A tryptophan on a short helix, close to a histidine and a glutamate, marks this site on the small subunit of 3-isopropylmalate dehydratase from Leuconostoc mesenteroides subsp. mesenteroides.

Target sequence: MEAFVRETGRAVVIPNDNINTDIILPKQFLKNILKTGFGKDLFFDWRYNADGSLNEAFELNKPAHQGASILITGNDFGSGSSREHAVWALTDYGFRAVIGGGFSDIFYMNSTKNGLLPIVLPEENRKILRGIQADENIQIDLPEQTVTYKNYTFHFDINSQWKEKFINGEDDIDNTMKYEKLIAAFEKQRPNFG

Starting 90-residue minibinder: NEERIKELEELIDEHQSVVKKKFAKDEKENEKLQEYYPEKIKNASKEEVERLVDEYEKKIDKIFQKLYKVSDYNYKAIEELLKELKKLKQ

Predicted starting complex, target first:
Amino acid sequence: MEAFVRETGRAVVIPNDNINTDIILPKQFLKNILKTGFGKDLFFDWRYNADGSLNEAFELNKPAHQGASILITGNDFGSGSSREHAVWALTDYGFRAVIGGGFSDIFYMNSTKNGLLPIVLPEENRKILRGIQADENIQIDLPEQTVTYKNYTFHFDINSQWKEKFINGEDDIDNTMKYEKLIAAFEKQRPNFG
Amino acid sequence: NEERIKELEELIDEHQSVVKKKFAKDEKENEKLQEYYPEKIKNASKEEVERLVDEYEKKIDKIFQKLYKVSDYNYKAIEELLKELKKLKQ
């Protein structure tokens, strides 16, 4: 997977709760054997009207959001099924991170496996982030475990093993250096989510 | 104590190796399913697509549940070992 250390990018806000894997990538697209090309099918039922025309009200269809790499969403994103293809659709579209209120364990693991960083922030932090404009940037600093927007800095937790996999973009690194990095990652974890 | 530090580092490495091997094994199983199911879905009716996707996702969920148990156990063990290692390096 591609390494993740720091991402500065624009964001798309889709604030809905309970966006399940059928919404992210409908079942008919599982006929595709390749891991790439799912980006065009991302959120298919929301991106297109019943007559096949673009739903211009949907945030992803707005030209100002082209090239955004961060998705800001609600609670229980990626719920429903074990469909790894939903993560492939998100990454193929260009997302590097998803900021939500929580993720199912399987969506979380599929995201970490495929280089999509799943970030859990409490509602009060996400409420501030939902005010982001299409031309504004968010900075995600994985080593420091922070999300920075304007003058706000939010902390997020991530298991130290998952963090190291993201930073290195691959399998395990040299054990000598890894222990010190794992300790640093563990020290930045907070005991509770807001 | 350097001797204890080495013991902890070896234990952490063993736990990581268990998880790495399980991931590799499960990835091979997953790849076989991802080759099989698109072929079955390709020309299936709408009703048969629903059944095939449900069947596929049940198989993937079983793989995930086993992997989750292995990774959860080993990663929690590593976190406890890291706590002790941090104390010794201070």

All structures and binding effects here are computed predictions, not laboratory measurements.

That tryptophan is target W88, which meets Q34 on the binder's first helix. The second helix runs past target L30, the S81–R83 loop, M109 and W162. Each step modifies the parent, meaning the best design so far.

## Step 1: F23V, N30R, Q34V, K42L

What do these first-helix substitutions do together? Predicted binding is essentially unchanged, and the parent stays. Binder R30 forms a salt bridge with target E84 but sits near the like-charged K113. As the pose shifts, binder positions 23 and 34 trade target W162 and W88 for D172 and L182, while binder L42 meets target F186. Gains and losses may cancel.

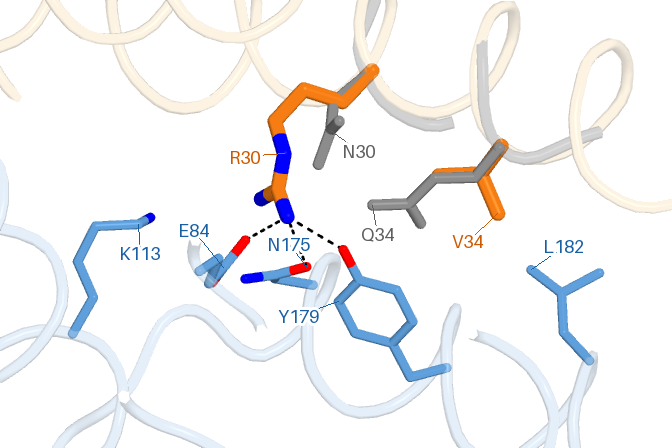
N30R and Q34V near target E84, K113 and L182, with the old binder overlaid on the new pose (old side chains gray, new orange, target blue). Each close-up shows one of several predicted models, with close polar atoms joined by dashes; a bond that most other predictions lack is treated as absent in the text.

## Step 2: L67F, Y75N, E79S, K83E

How does the second helix take this set? Predicted affinity falls sharply, so the parent is kept. The original side chains touched target M109, Q161, W162 and F186. The variant cannot be placed reliably, leaving the cause unresolved.

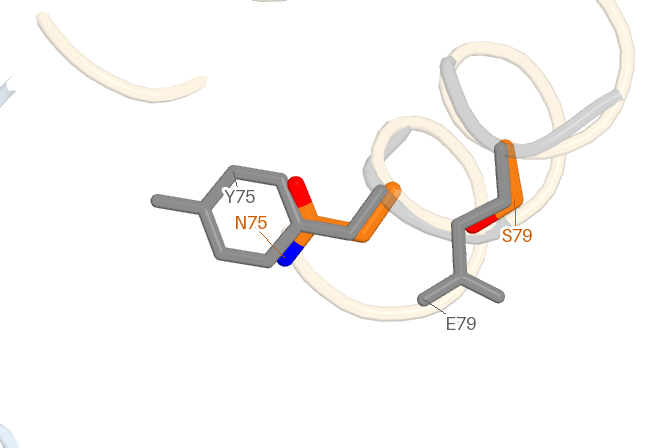
Y75N and E79S, with the old binder overlaid on the new pose and no target residue near enough to draw.

## Step 3: D13E, Y75N

What if Y75N comes with D13E instead? The predicted effect is positive, and both carry forward. Binder N75 keeps target Q161 but loses W162, while binder E13 has no stable partner. The pose shifts: binder E9 and I12 leave target Y179, and binder Q16 gains a hydrogen bond to target E164. This repositioning may explain the gain, but neither substitution is isolated.

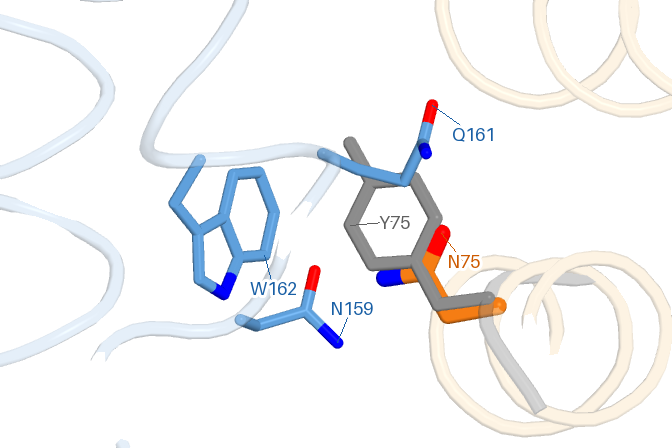
Y75N beside target N159, Q161 and W162, with the binders overlaid in the new pose.

## Step 4: N75A, L82K

What follows from alanine at 75 and lysine at 82? Predicted binding is greatly reduced, and the parent stands. Binder N75 lay against target Q161, which binder L82 only grazed. Removing an amide and adding a charge may disturb this patch, but no dependable pose confirms it.

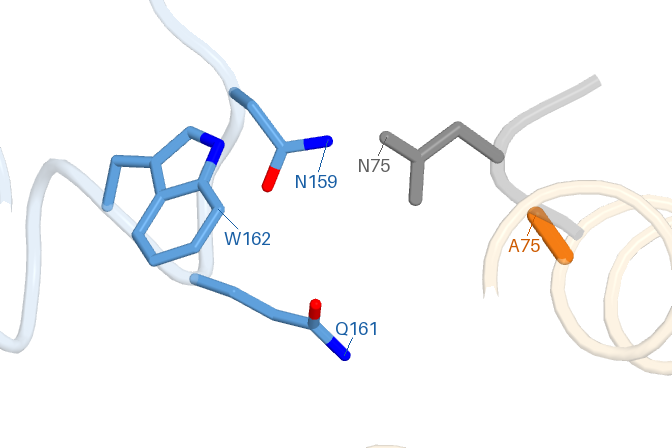
N75A near target N159, Q161 and W162.

## Step 5: Q16K, A24E

How do these new charges fare? The predicted effect is strongly negative, and both are dropped. Binder Q16 hydrogen-bonded to target Q161 and E164, and binder A24 touched target D174. Glutamate beside that aspartate could be repelled, although the variant's placement is uncertain.

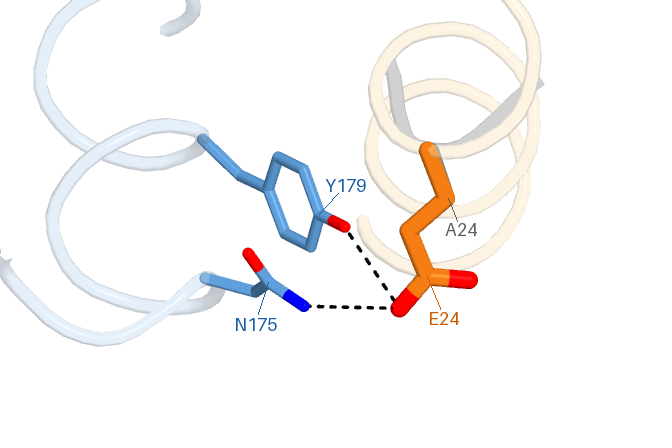
A24E near target N175 and Y179, with the binders overlaid in the new pose.

## Step 6: Q16K, P38L, E57Y, L67D

What happens with Q16K in this company? Predicted affinity falls steeply, so the parent remains. Binder P38 rested on target K31–I33, binder E57 bonded to target S81 and R83, and binder L67 covered target M109. With several patches altered and no clear pose, blame cannot be assigned.

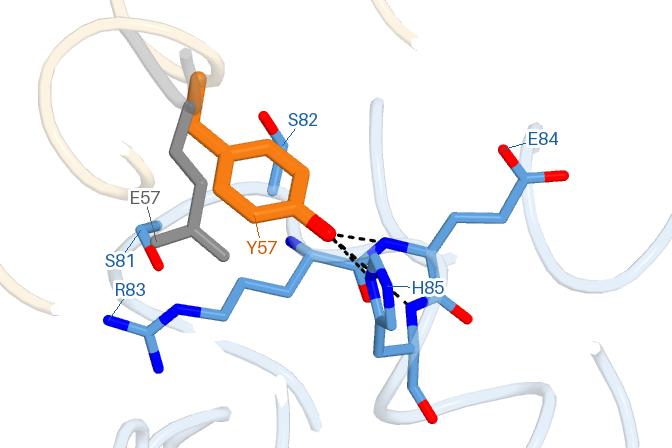
E57Y beside target S81–H85, with the binders overlaid in the new pose.

## Step 7: Q34Y, Q65K

What comes of replacing these glutamines? Predicted binding is greatly improved, making this the parent. Binder Q34 touched target W88 and hydrogen-bonded to H85 and the N32 and I33 backbone. Binder Y34 lies against target K35, H85 and W88 and hydrogen-bonds to E84.

A ring tipped with a hydroxyl suits such an aromatic, partly polar patch. Binder position 65 has no lasting contact before or after, so Y34 is the likelier contributor, though it is not tested alone.

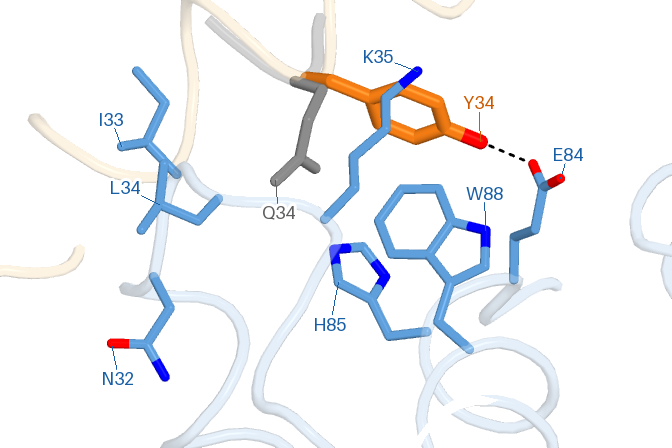
Q34Y among target K35, E84, H85 and W88.

## Step 8: F23W, E57Y, Y68N, N75T

How does redistributing aromatic rings play out? The predicted effect is large and negative, and the parent is retained. Binder F23 nestled among target M109, K113, W162 and D172, while binder Y68 and N75 touched target D105, M109 and Q161. E57Y also removes the charge paired with target R83. No trustworthy pose separates these effects.

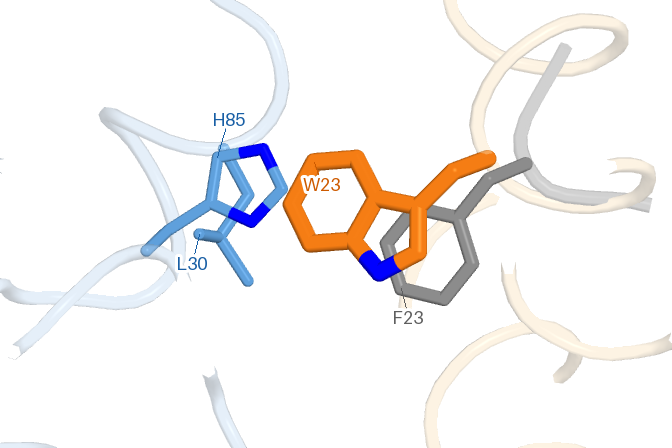
F23W near target L30 and H85, with the binders overlaid in the new pose.

## Step 9: V53I, L67E, Y68F, N75Y

What does this set, which returns tyrosine to 75, do? Predicted affinity rises, and all four carry forward. Binder E67 still touches target M109 and adds a salt bridge to K113, which binder E27 gives up. Binder Y75 reaches target N159 and W162 as well as Q161. Binder F68 keeps target D105 and M109, and binder I53 keeps target K27 but loses L30. The added contacts at 67 and 75 plausibly help, though credit belongs to the set.

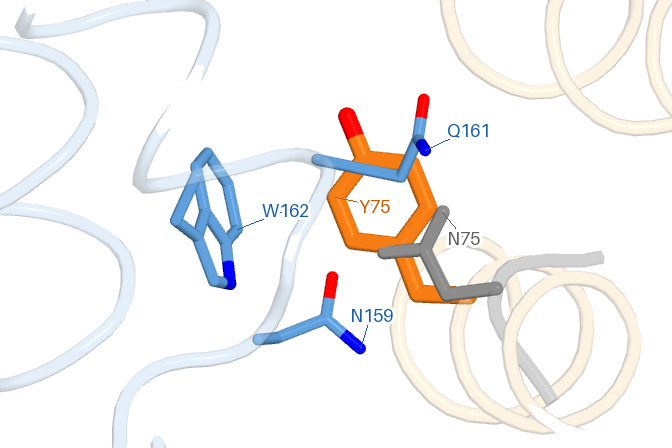
N75Y beside target N159, Q161 and W162.

## Step 10: F23Y, E79H

Do an added hydroxyl and a histidine matter? Predicted binding is much reduced, so neither is kept. Binder F23 touched target K113, W162 and D172, and binder E79 hydrogen-bonded to target N159 and S160. Crowding or lost hydrogen bonds could be responsible, but the new arrangement is unresolved.

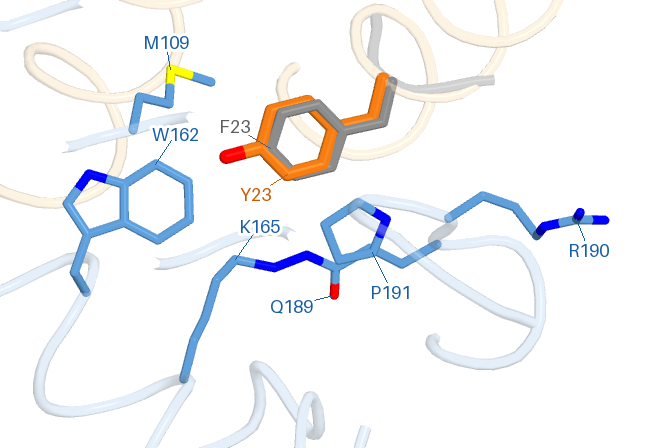
F23Y near target M109, W162 and K165, with the binders overlaid in the new pose.

## Step 11: E31W, E79L

What if these glutamates become hydrophobic? Predicted affinity falls far below the parent's, and the pair is discarded. Binder E31 had no regular partner, whereas leucine at 79 cannot make side-chain hydrogen bonds to target N159 and S160. That loss is a reasonable suspect, without a reliable pose to check.

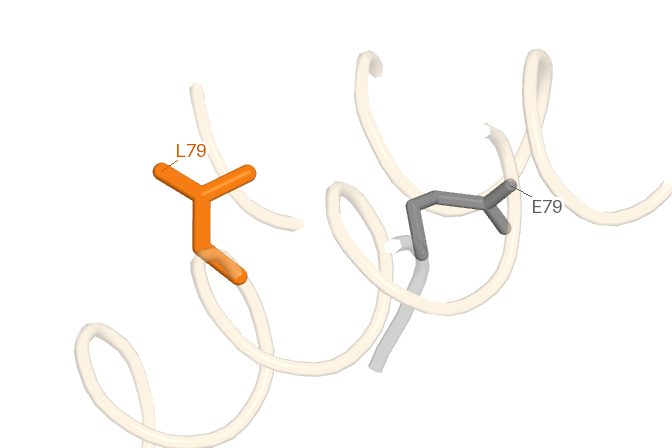
E79L, with the binders overlaid in the new pose and no target residue close enough to show.

## Step 12: E67L, I78N

How does restoring leucine at 67 combine with asparagine at 78? The predicted effect is strongly negative, and the parent holds. E67L removes the bridge to target K113, and I78N makes a contact with target Q161 polar. No settled pose emerges. Earlier parents had one with L67, so that leucine alone seems an incomplete explanation.

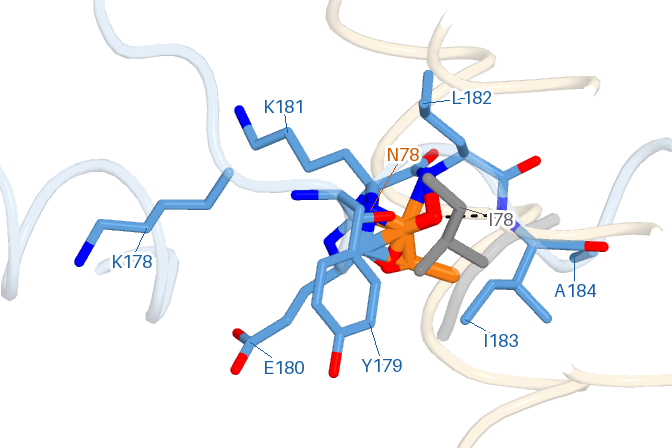
I78N near target K178–A184, with the binders overlaid in the new pose.

## Step 13: P38Y, E57H

What do aromatic side chains do here? Predicted binding is sharply reduced, leaving the parent in place. In a shifted pose, binder position 38 exchanges target K31–I33 for L34. Binder H57 hydrogen-bonds to target R83 and H85 but lacks glutamate's salt bridge and its bond to target S81. Binder Y34 also loses target W88. The new contacts apparently do not compensate.

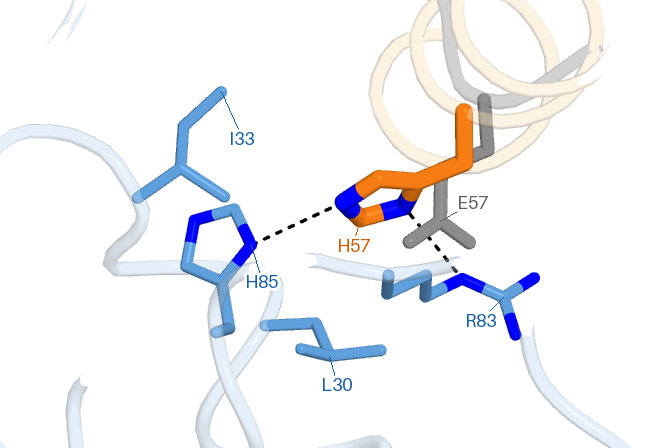
E57H among target L30, R83 and H85, with the binders overlaid in the new pose.

## Step 14: K28Y, E57W

And tryptophan at 57, paired with tyrosine at 28? Predicted affinity falls heavily, and the parent continues. Binder K28 made no persistent contact, so suspicion rests on replacing the acid that binds target R83 with a bulky neutral ring. The pose is too uncertain to confirm this.

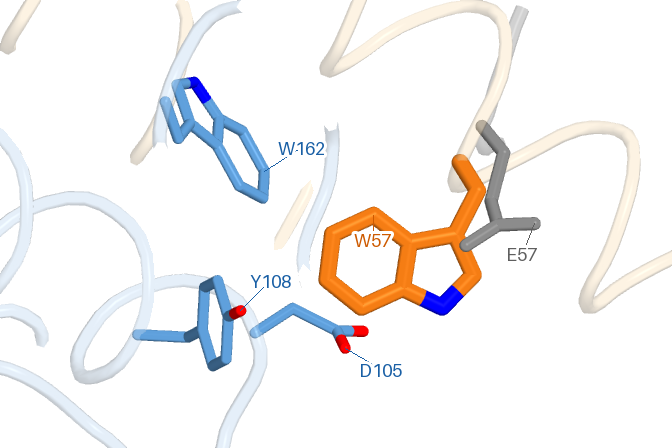
E57W near target D105, Y108 and W162, with the binders overlaid in the new pose.

## Step 15: K42Q, V49E

What results from removing a positive charge and adding a negative one? Predicted binding is improved, and the pair is adopted. Binder K42 only brushed target K31, whereas Q42 rests against it and hydrogen-bonds to its backbone. Binder position 49, previously without a steady contact, now just reaches that lysine. A more favorable local charge may contribute. The pose also shifts, adding a hydrogen bond from binder Y56 to target H85.

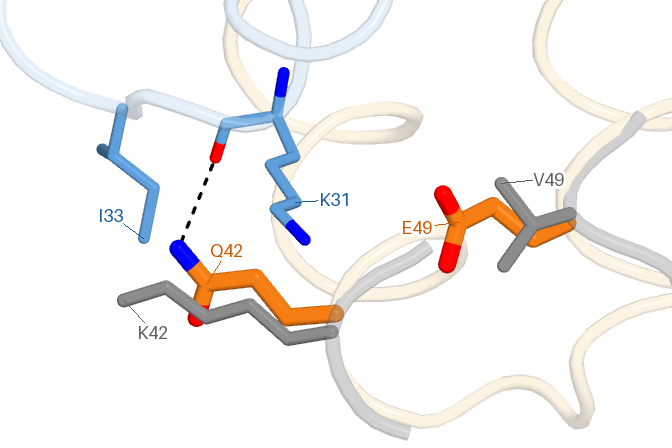
K42Q and V49E near target K31 and I33.

## Step 16: Y34M, F64L

How do methionine and leucine compare with the rings they replace? The predicted effect is negative, so the parent stays. Binder M34 keeps target W88 but loses H85 and the hydrogen bond to E84. Binder L64 retains target S82, I106 and M109 but loses E84 and N110. Both appear to fill their sites less completely.

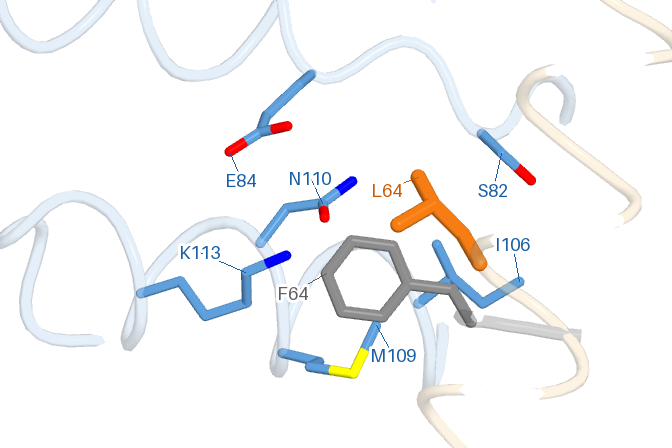
F64L amid target S82, E84, I106, M109 and N110.

## What the target wants

The best design overall comes from step 15, with predicted binding greatly improved over the start. It carries D13E, Q34Y, K42Q, V49E, V53I, Q65K, L67E and Y68F.

Final sequence: NEERIKELEELIEEHQSVVKKKFAKDEKENEKLYEYYPEKIQNASKEEEERLIDEYEKKIDKIFKKEFKVSDYNYKAIEELLKELKKLKQ

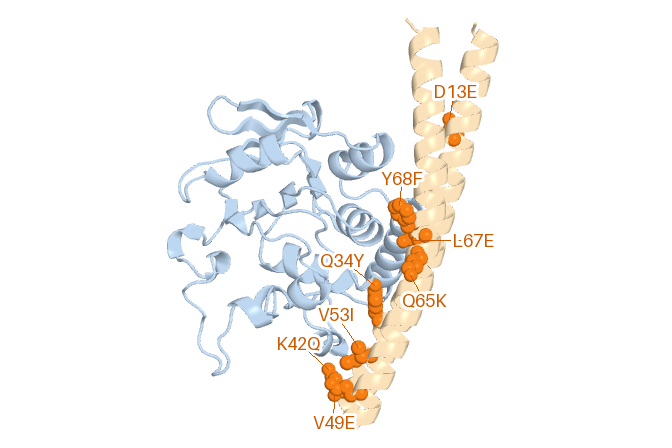
The final complex, with the target pale blue, the binder pale orange and side chains that differ from the start as orange spheres.

The predictions favor aromatic side chains at the center: binder Y34 against target E84, H85 and W88, binder Y56 against target L30 and H85, and binder F64 and F68 around target M109. They also favor acids at binder 57, for target S81 and R83, at binder 67, for target K113, and at binder 79, for target N159 and S160.

At one end, the binder's compact P38 and neutral, polar Q42 fit around target K31. At the other, the rings of binder F23 and Y75 meet target W162, while the binder's Q16 amide and hydrophobic I78 meet target Q161.

The predictions argue against rings at binder 57, bulk at 38, lysine at 16, losing the acid at 79, and removing the rings at 34 and 64 together. Each preference is inferred from substitutions made in combination.